Designing a minibinder against PhnF

The target is PhnF, a transcriptional regulator of phosphonate metabolism from Ectothiorhodospiraceae, and the sequence used here may be just one domain of it. The binding site is a set of β-strands and their neighboring loops, approached by a minibinder of 83 residues. All structures and outcomes here are computed, and none is measured in an experiment.

Target sequence: MAPADILWRQISNRLADEIAAGIYPPGSRLPTEAALAERFAVNRHTVRRAMAELRTRGLIRIEQGRGTFVQDTLIDYPVSRRTRFSDNVIGADRDPNSIALRNLELPADTEIAQELGLPAGSPVVLIETLRLADGRPLSVTAHYFPAARFRGIGTHFQNTGSVTQALYQMGVRDYFRDTTAVTTRLPDAWEAKHLRQPRSEPILVAHSLNVDAERRPIEYAEGRYAGRRVQFVFHPH

Starting binder sequence: MARLKAEHFKGLEVLMPAEKKSEDNYTLTITFKKGEGVDEADAKLKVEELKKDKELTKDIIEVIAAMSGIDPKDLKVEFKYKS

Co-folded model of the target and the binder:
């Protein structure tokens, strides 16, 4: 009969192997301590010790009120000198791992109107996308366009799957990033749901304003990135 | 190679307007957002620590410049705090 301290190590190693084998995928919820105690035919103290070891090794995390989860794997998001800001460029180019969440016209709230140089409530077209890697959400990006100039862009986006191509079809050939802002905050409920992370964990938020050659606003974008999964990587070559 | 994730931006706001502040330079502003319960002296110390963190500053400059299509050599960095 193995002593309890040896037994918890065996359970810890078994669970670590199952995580490595993908039985419990990155970001998934583990069974409860009670369920694991039943599975391994041990007391809950032994399971708790095994789980504490997995947490120390960085293989799992506890989300208060939600349970125990397998730690997310970081996903490198490459940034290069020729790559525009990530979600705007990736959402602008066709991406088979991207899902259109919204494509509609609506009145701009105060912030959107202000950034686009419009009166509050002015109509804008919203194109919003969710990007995934290996089935795991990376980001949600909202792209706002003045409707007075860009009404119809949603149809072009629907046809091409690319904001860049939709802009080209609307007569915009060149545009530049006027402003870039990056910060962190906690997600709201909608963001947490779509990014599949708890509301208690920060997201990275990037705002950008794109302008044409005459410096007229084309697009204001808000990218929200899963803070536990996304790592921006710049290679200086 | 620069690698930045959400924790590297904790308490920070990084802003780069396209307009040059001077004839030759763009200004990248890194602002420490003072949280409630942090006194002004502690916030100033955090800003000084941030100024001395050359690796983080270099990584922020490289990533944000690349995102903005601006050559890092054309950037001037300012550090601020706000309450």
């Amino acid at each position: 009969m193995a002593p309890a301290d040896i037994l918890w190590r065996q359970i810890s190693n078994r669970l670590a192997d199952e995580i490595a084998a993908g039985i419990y995928p990155p970001g998934s919820r583990l069974p409860t301590e009670a369920a694991l105690a039943e599975r391994f035919a041990v007391n809950r103290h032994t399971v708790r010790r095994a789980m504490a070891e997995l947490r120390t090794r960085g293989l799992i995390r506890i989300e208060q009120g939600r349970g125990t989860f397998v730690q997310d794997t970081l996903i490198d998001y490459p940034v290069s000198r020729r790559t525009r800001f990530s979600d705007n460029v990736i959402g602008a180019d066709r991406d088979p791992n991207s899902i259109a969440l919204r494509n509609l016209e609506l009145p701009a709230d105060t912030e959107i109107a202000q950034e686009l140089g419009l009166p509050a409530g002015s109509p804008v077209v919203l194109i919003e996308t969710l990007r995934l890697a290996d089935g795991r959400p990376l980001s949600v990006t909202a792209h706002y366009f003045p409707a007075a100039r860009f009404r119809g862009i949603g149809t072009h986006f629907q046809n091409t799957g690319s904001v860049t191509q939709a802009l080209y079809q609307m007569g915009v050939r060149d545009y530049f990033r006027d402003t870039t802002a990056v910060t962190t905050r906690l997600p709201d409920a909608w963001e947490a749901k779509h990014l599949r992370q708890p509301r208690s964990e920060p997201i990275l938020v990037a705002h950008s304003l794109n302008v044409d050659a005459e410096r007229r606003p084309i697009e204001y974008a808000e990218g929200r990135y899963a803070g536990r999964r996304v790592q921006f990587v710049f290679h200086p070559h | 190679m620069a690698r930045l994730k959400a924790e590297h931006f904790k308490g920070l706001e990084v802003l780069m307007p396209a307009e040059k502040k001077s004839e030759d330079n763009y200004t990248l502003t890194i602002t420490f957002k003072k949280g409630e319960g942090v006194d002004e002296a502690d916030a100033k110390l955090k800003v000084e620590e941030l100024k001395k963190d050359k690796e983080l500053t270099k990584d922020i400059i490289e990533v944000i410049a690349a995102m903005s299509g601006i050559d890092p050599k054309d950037l001037k960095v300012e550090f601020k705090y706000k309450s």

In the starting model, binder strand 1 pairs its backbone with target Phe232 and Phe234, and binder strand 2 pairs with target Asp178, Thr180 and Val182. Binder helix 2 rests against target Val79, Val182, Phe232 and Phe234. Each mutant carries one edit to the binder and is compared with the parent sequence, meaning the best design up to that point.

What does Ser68Lys do in binder helix 2? The mutant is predicted to bind far more weakly. The serine forms a hydrogen bond with target Thr180, whereas with lysine the binder cannot be placed with confidence. A long, charged side chain is probably a poor substitute for a small hydroxyl at such close range.

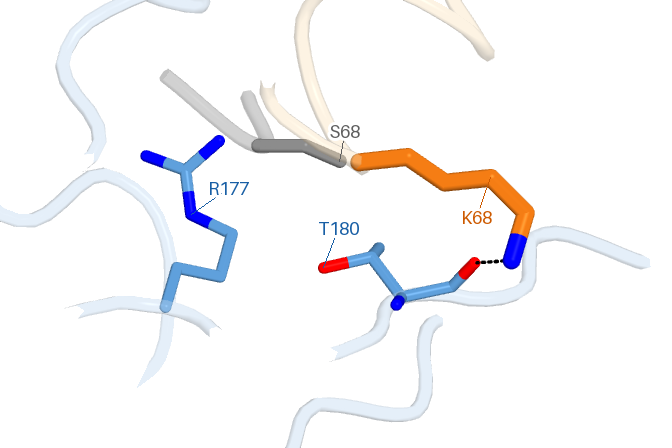
Ser68Lys near target Arg177 and Thr180, with the old side chain gray, the new one orange and target residues blue, as in all the close-ups. Dashes in these pictures mark polar contacts in a single prediction; the text follows the consensus of the predictions, so the two can differ.

How does Lys33Asn, in binder strand 3, compare? It is a poorer predicted binder. The lysine makes hydrogen bonds to target Thr183 and the backbone of Thr184, while asparagine holds no lasting contact. Asparagine can also donate hydrogen bonds, but it is likely too short to reach these partners.

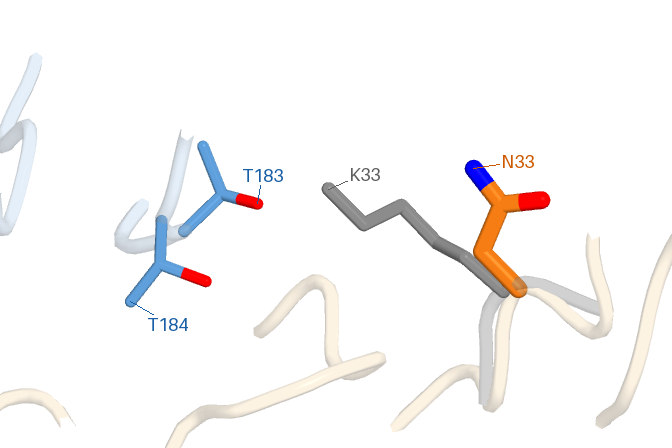
Lys33Asn with target Thr183 and Thr184.

What happens with Ile64Tyr in binder helix 2? The calculation strongly disfavors it. Isoleucine sits against target Val182, a natural pairing of two branched hydrocarbon side chains, and the tyrosine mutant has no reliable docked position. The larger ring and its polar hydroxyl may not fit this spot.

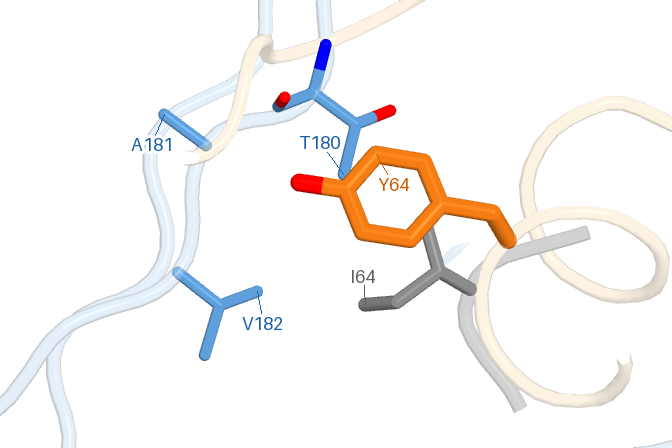
Ile64Tyr laid onto the earlier design's pose, beside target Thr180, Ala181 and Val182.

What is the effect of Leu15His in binder strand 2? The modelled interface deteriorates sharply. Leucine only grazes target Thr179, Thr180 and Ala181, yet with histidine the placement of the binder becomes uncertain. Such light contacts explain little, though a more polar residue might unsettle a strand that has to pair with the target.

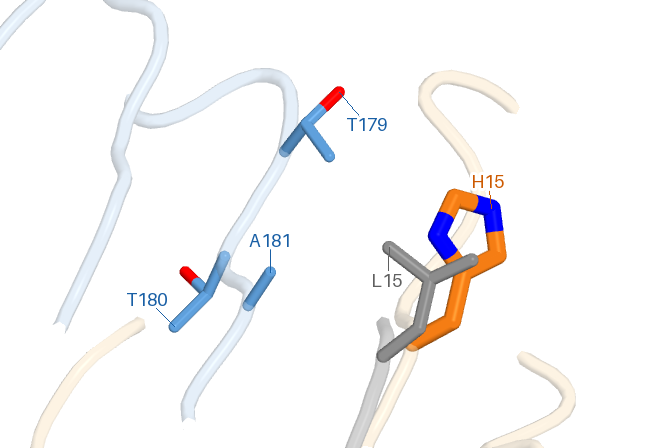
Leu15His laid onto the earlier design's pose, beside target Thr179, Thr180 and Ala181.

How does Glu13Met fare on the same strand? This mutant is a much poorer predicted binder. The glutamate has only marginal contact with target Val182 and Thr183, and exchanging its charge for a hydrophobic chain leaves no trustworthy model of the complex. The contacts do not reveal why.

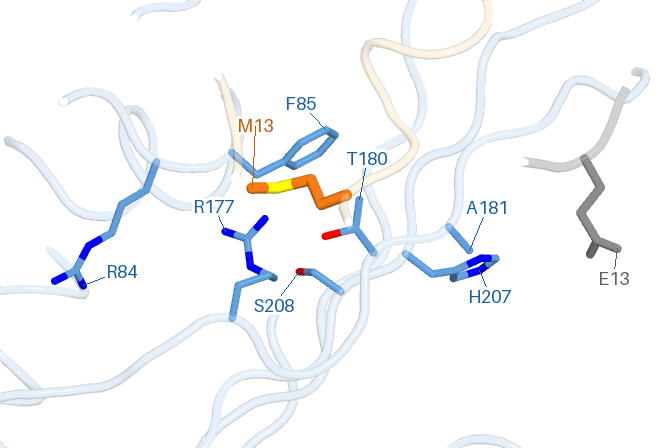
Glu13Met laid onto the earlier design's pose, with target residues including Arg84, Phe85, Arg177, Thr180 and Ala181.

What follows from Ala66Ile in binder helix 2? Predicted binding is weaker. Alanine touches only target Phe234, while isoleucine reaches Val79, Ser80 and Arg81 as well, but binder Glu62 loses its own contact with Phe234. The extra bulk may nudge the helix out of place, and branched isoleucine also suits a helix less well than alanine. Touching more of the target does not guarantee a better design.

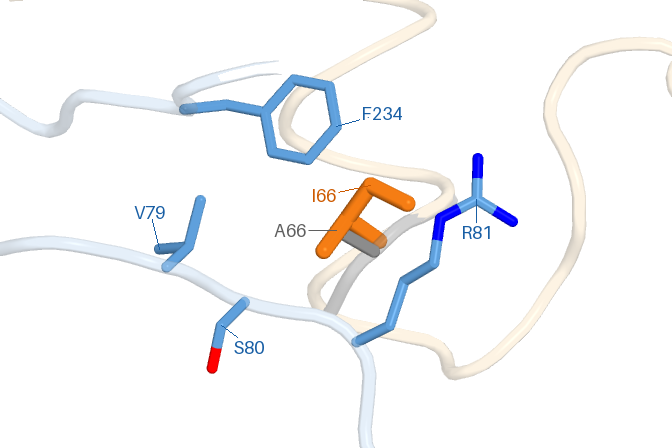
Ala66Ile with target Val79, Ser80, Arg81 and Phe234.

Where does Ala18Asp, in binder strand 2, leave the design? It is heavily disfavored by the calculation. The alanine lies against target Asp178, and their backbones share a hydrogen bond. With aspartate there is no dependable pose, plausibly because the edit puts one negative charge beside another and aspartate is a poor strand former.

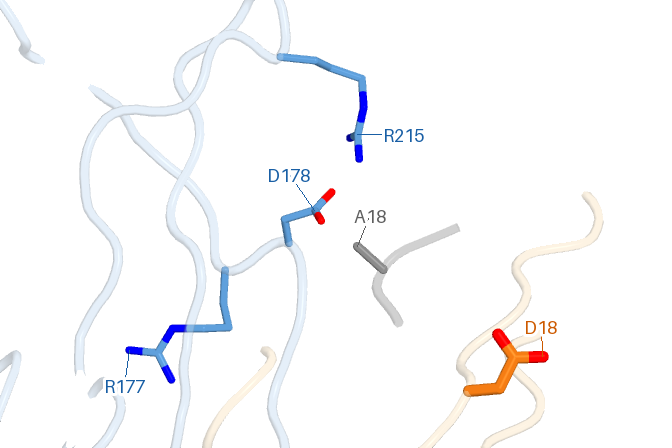
Ala18Asp laid onto the earlier design's pose, near target Arg177, Asp178 and Arg215.

What does Ala6Leu do in the loop after binder strand 1? The mutant is expected to bind much more weakly. Alanine nestles against target Gly227, and with leucine the binder finds no well-defined position. Glycine has no side chain and lets a partner come very close, so there may be no room for leucine.

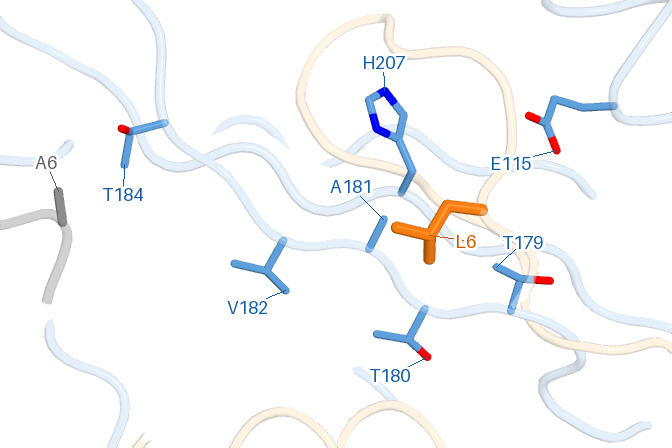
Ala6Leu laid onto the earlier design's pose, with target residues including Thr180, Ala181, Val182 and Thr184.

And Ala6Asn, at the same position? Here too the modelled interface deteriorates greatly. In place of alanine's contact with target Gly227, there is again no reliable pose. Since a polar and a hydrophobic replacement fare alike, and both are larger than alanine, size is the likeliest common cause.

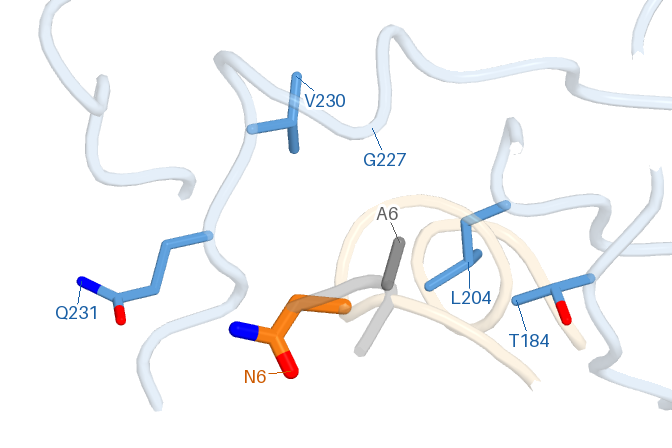
Ala6Asn laid onto the earlier design's pose, near target Thr184, Leu204, Gly227, Val230 and Gln231.

What comes of Val63Phe in binder helix 2? The mutant is predicted to bind more tightly and becomes the parent sequence. Valine only brushes target Val79, Phe232 and Phe234, whereas phenylalanine settles against all three and Val182. It appears to fill a hydrophobic space that valine is too short to occupy.

Nearby contacts rearrange too. Binder Ala2 gains packing against target Phe234 and Pro236, and binder Leu4 against Phe234. Binder Arg3, Ala66 and Met67 lose their contacts with target Val233, Phe234 and Val79, respectively.

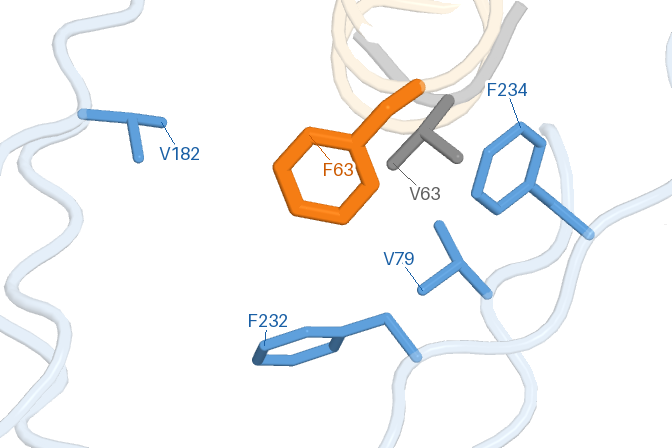
Val63Phe with target Val79, Val182, Phe232 and Phe234.

How does Leu4Met, in binder strand 1, compare with this parent sequence? It is a far poorer predicted binder. Leucine pairs its backbone with target Phe232 and leans on Phe234, but the methionine mutant cannot be docked convincingly. Both residues are hydrophobic, which suggests that the position depends on shape as well as on a greasy surface.

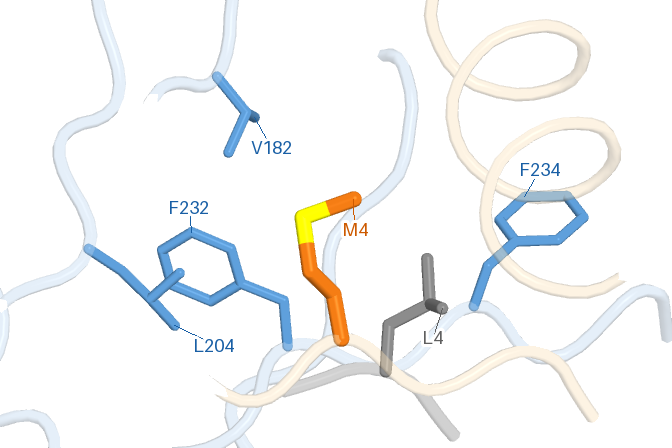
Leu4Met with target Val182, Leu204, Phe232 and Phe234.

What is the result of Pro17Lys in binder strand 2? The modelled interface improves, and the edit joins Val63Phe in the parent sequence. Proline makes only glancing contact with target Asp178 and Thr179, while lysine lies against Ala181 and the whole binder shifts. Proline restricts the backbone and lacks an amide hydrogen, so removing it may free the strand to pair differently. The gain need not come from lysine's charge.

In the new pose, binder Leu4 packs against target Phe232, and binder Ala6 against Pro202 and Ile203. Binder Ala2 gives up its packing with target Phe234 and Pro236, and binder Arg3 its contact with target Gln231.

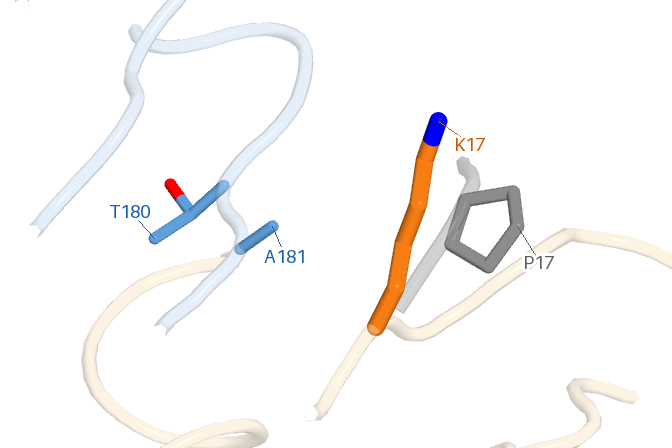
Pro17Lys with target Thr180 and Ala181, the old binder laid onto the new pose.

What about Lys20Arg, farther along binder strand 2? The calculation disfavors it by a wide margin. Neither residue keeps a consistent contact with the target, and the charge is unchanged. Binder Phe63 even picks up a contact with target Val182, so the contacts leave this result unexplained.

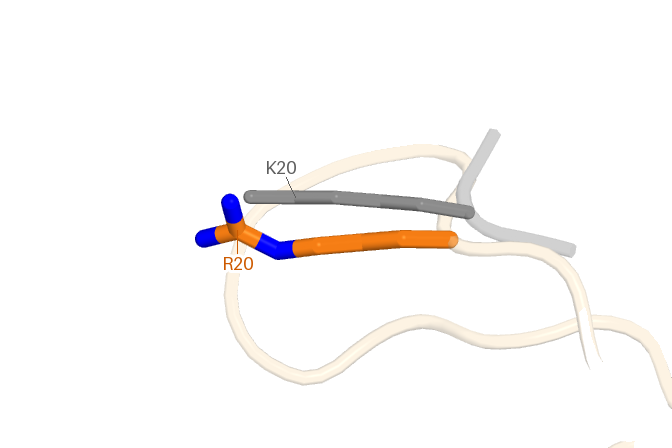
Lys20Arg, with no target residue near enough to be drawn.

What does Leu4Val do in binder strand 1? Predicted binding is much weaker. Valine keeps the backbone hydrogen bond to target Phe232 but loses leucine's packing against it. Binder Ala6 also parts from target Leu204, and binder Met67 from target Val182. New contacts, from binder Val14 to target Thr184 and binder Phe63 to target Val182, do not compensate. Together with Leu4Met, this suggests that the position needs both leucine's reach and its branched shape.

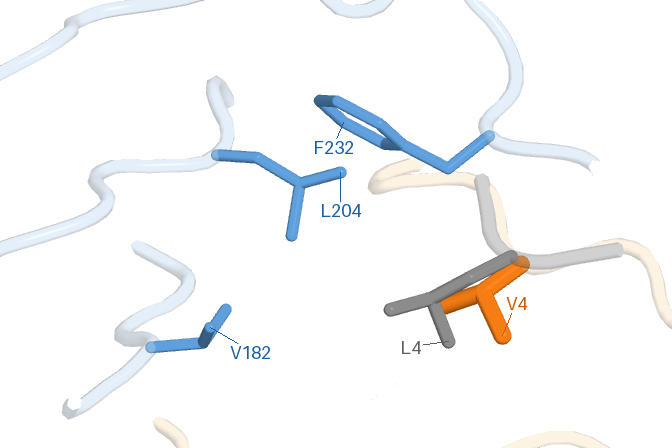
Leu4Val with target Val182, Leu204 and Phe232.

How does Ile70Trp fare in the loop after binder helix 2? The modelled interface is far poorer. Isoleucine just skims target Arg81, and tryptophan makes no persistent contact with the target. That small loss hardly accounts for the outcome, although the large ring might disturb the binder's own packing.

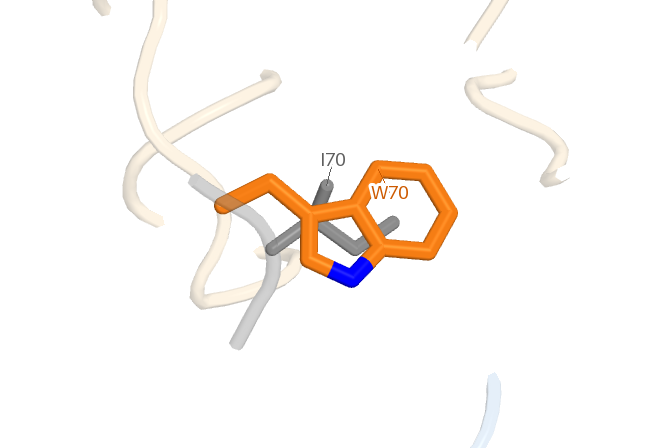
Ile70Trp, with no target residue close enough to appear.

What happens with Phe63Leu in binder helix 2? It is favored by the calculation, and leucine replaces phenylalanine in the parent sequence. Both side chains contact target Val79, Phe232, Val233 and Phe234, so the partners alone do not explain the gain. One reading that fits all three residues tried here is that valine falls short of this patch, phenylalanine reaches it, and leucine reaches it with less crowding.

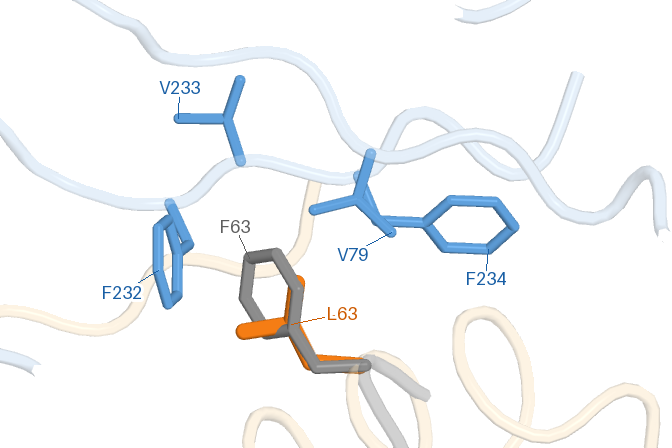
Phe63Leu with target Val79, Phe232, Val233 and Phe234.

What is the effect of Val14Ala in binder strand 2? Predicted binding is about the same, and the parent sequence keeps valine. In the shifted pose, valine pairs its backbone with target Thr184. Alanine preserves that pairing and adds another backbone hydrogen bond to the same residue, while binder Lys10 loses contact with target Pro202. The position seems to contribute mainly through its backbone.

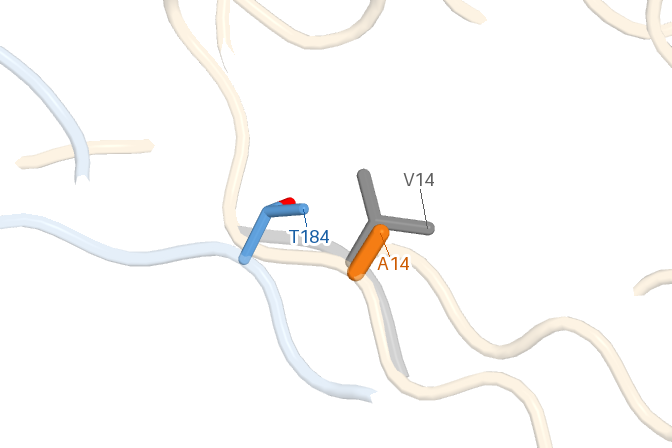
Val14Ala with target Thr184.

How does Val14Gln compare at that position? The mutant is predicted to bind far more weakly. Glutamine retains valine's backbone pairing with target Thr184, adds a hydrogen bond to it, and packs against Thr183 and Thr184. These added contacts do not explain the decline. Since alanine is tolerated, the cost may come from fitting a longer, polar side chain into a place suited to small, nonpolar ones.

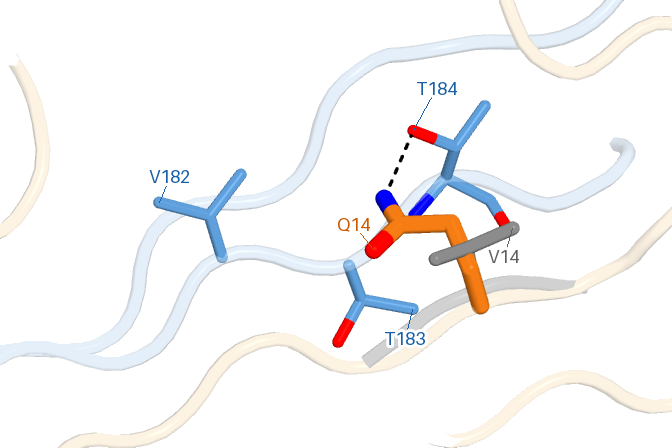
Val14Gln with target Val182, Thr183 and Thr184.

The best design overall carries Pro17Lys and leucine at position 63, reached by way of phenylalanine. It is a far better predicted binder than the starting design, and its interface is modelled with confidence.

Final binder sequence: MARLKAEHFKGLEVLMKAEKKSEDNYTLTITFKKGEGVDEADAKLKVEELKKDKELTKDIIELIAAMSGIDPKDLKVEFKYKS

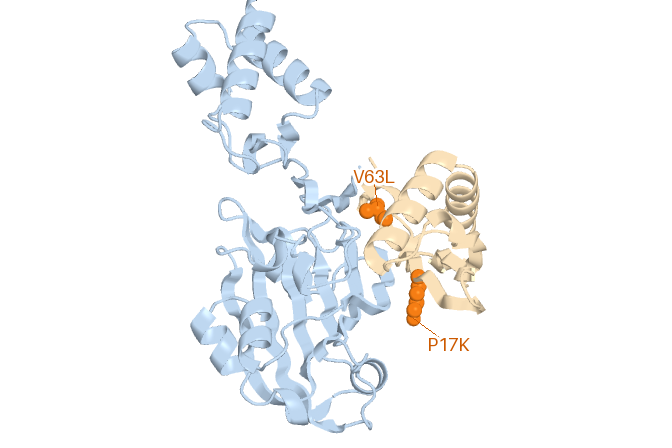
The whole final complex, with the target pale blue, the binder pale orange and the side chains that differ from the start as orange spheres.

What does this target want from a binder? The predictions favor two strands that pair with its backbone. In the final model, binder Ala2 and Leu4 pair with target Phe234 and Phe232. Binder Val14 and Met16 pair with target Thr184 and Val182, each two residues along from its starting partner. Position 4 does best with leucine, which packs against target Leu204 and Phe232. Position 14 accepts valine or alanine, and position 17 prefers lysine to proline. Between the strands, binder Ala6 lies against target Pro202, Ile203 and Leu204, and binder Lys10 forms a salt bridge with target Glu201, though that bridge is not tested by an edit.

The predictions also favor well-fitted hydrophobic side chains on the helix. Binder Leu63 covers target Val79, Phe232, Val233 and Phe234, binder Ile64 meets target Val182, and binder Met67 spans target Val79, Thr180 and Val182.

They argue against extra bulk at binder positions 6, 64, 66 and 68, an acid facing target Asp178, and a shorter side chain at binder position 33, although all of these are tested only before the pose shifts. They also disfavor glutamine at binder position 14 and the edits tried at Glu13, Leu15, Lys20 and Ile70, where direct contact is light or absent. Overall, the calculations reward paired backbones and side chains of matching size and shape more than added contacts alone.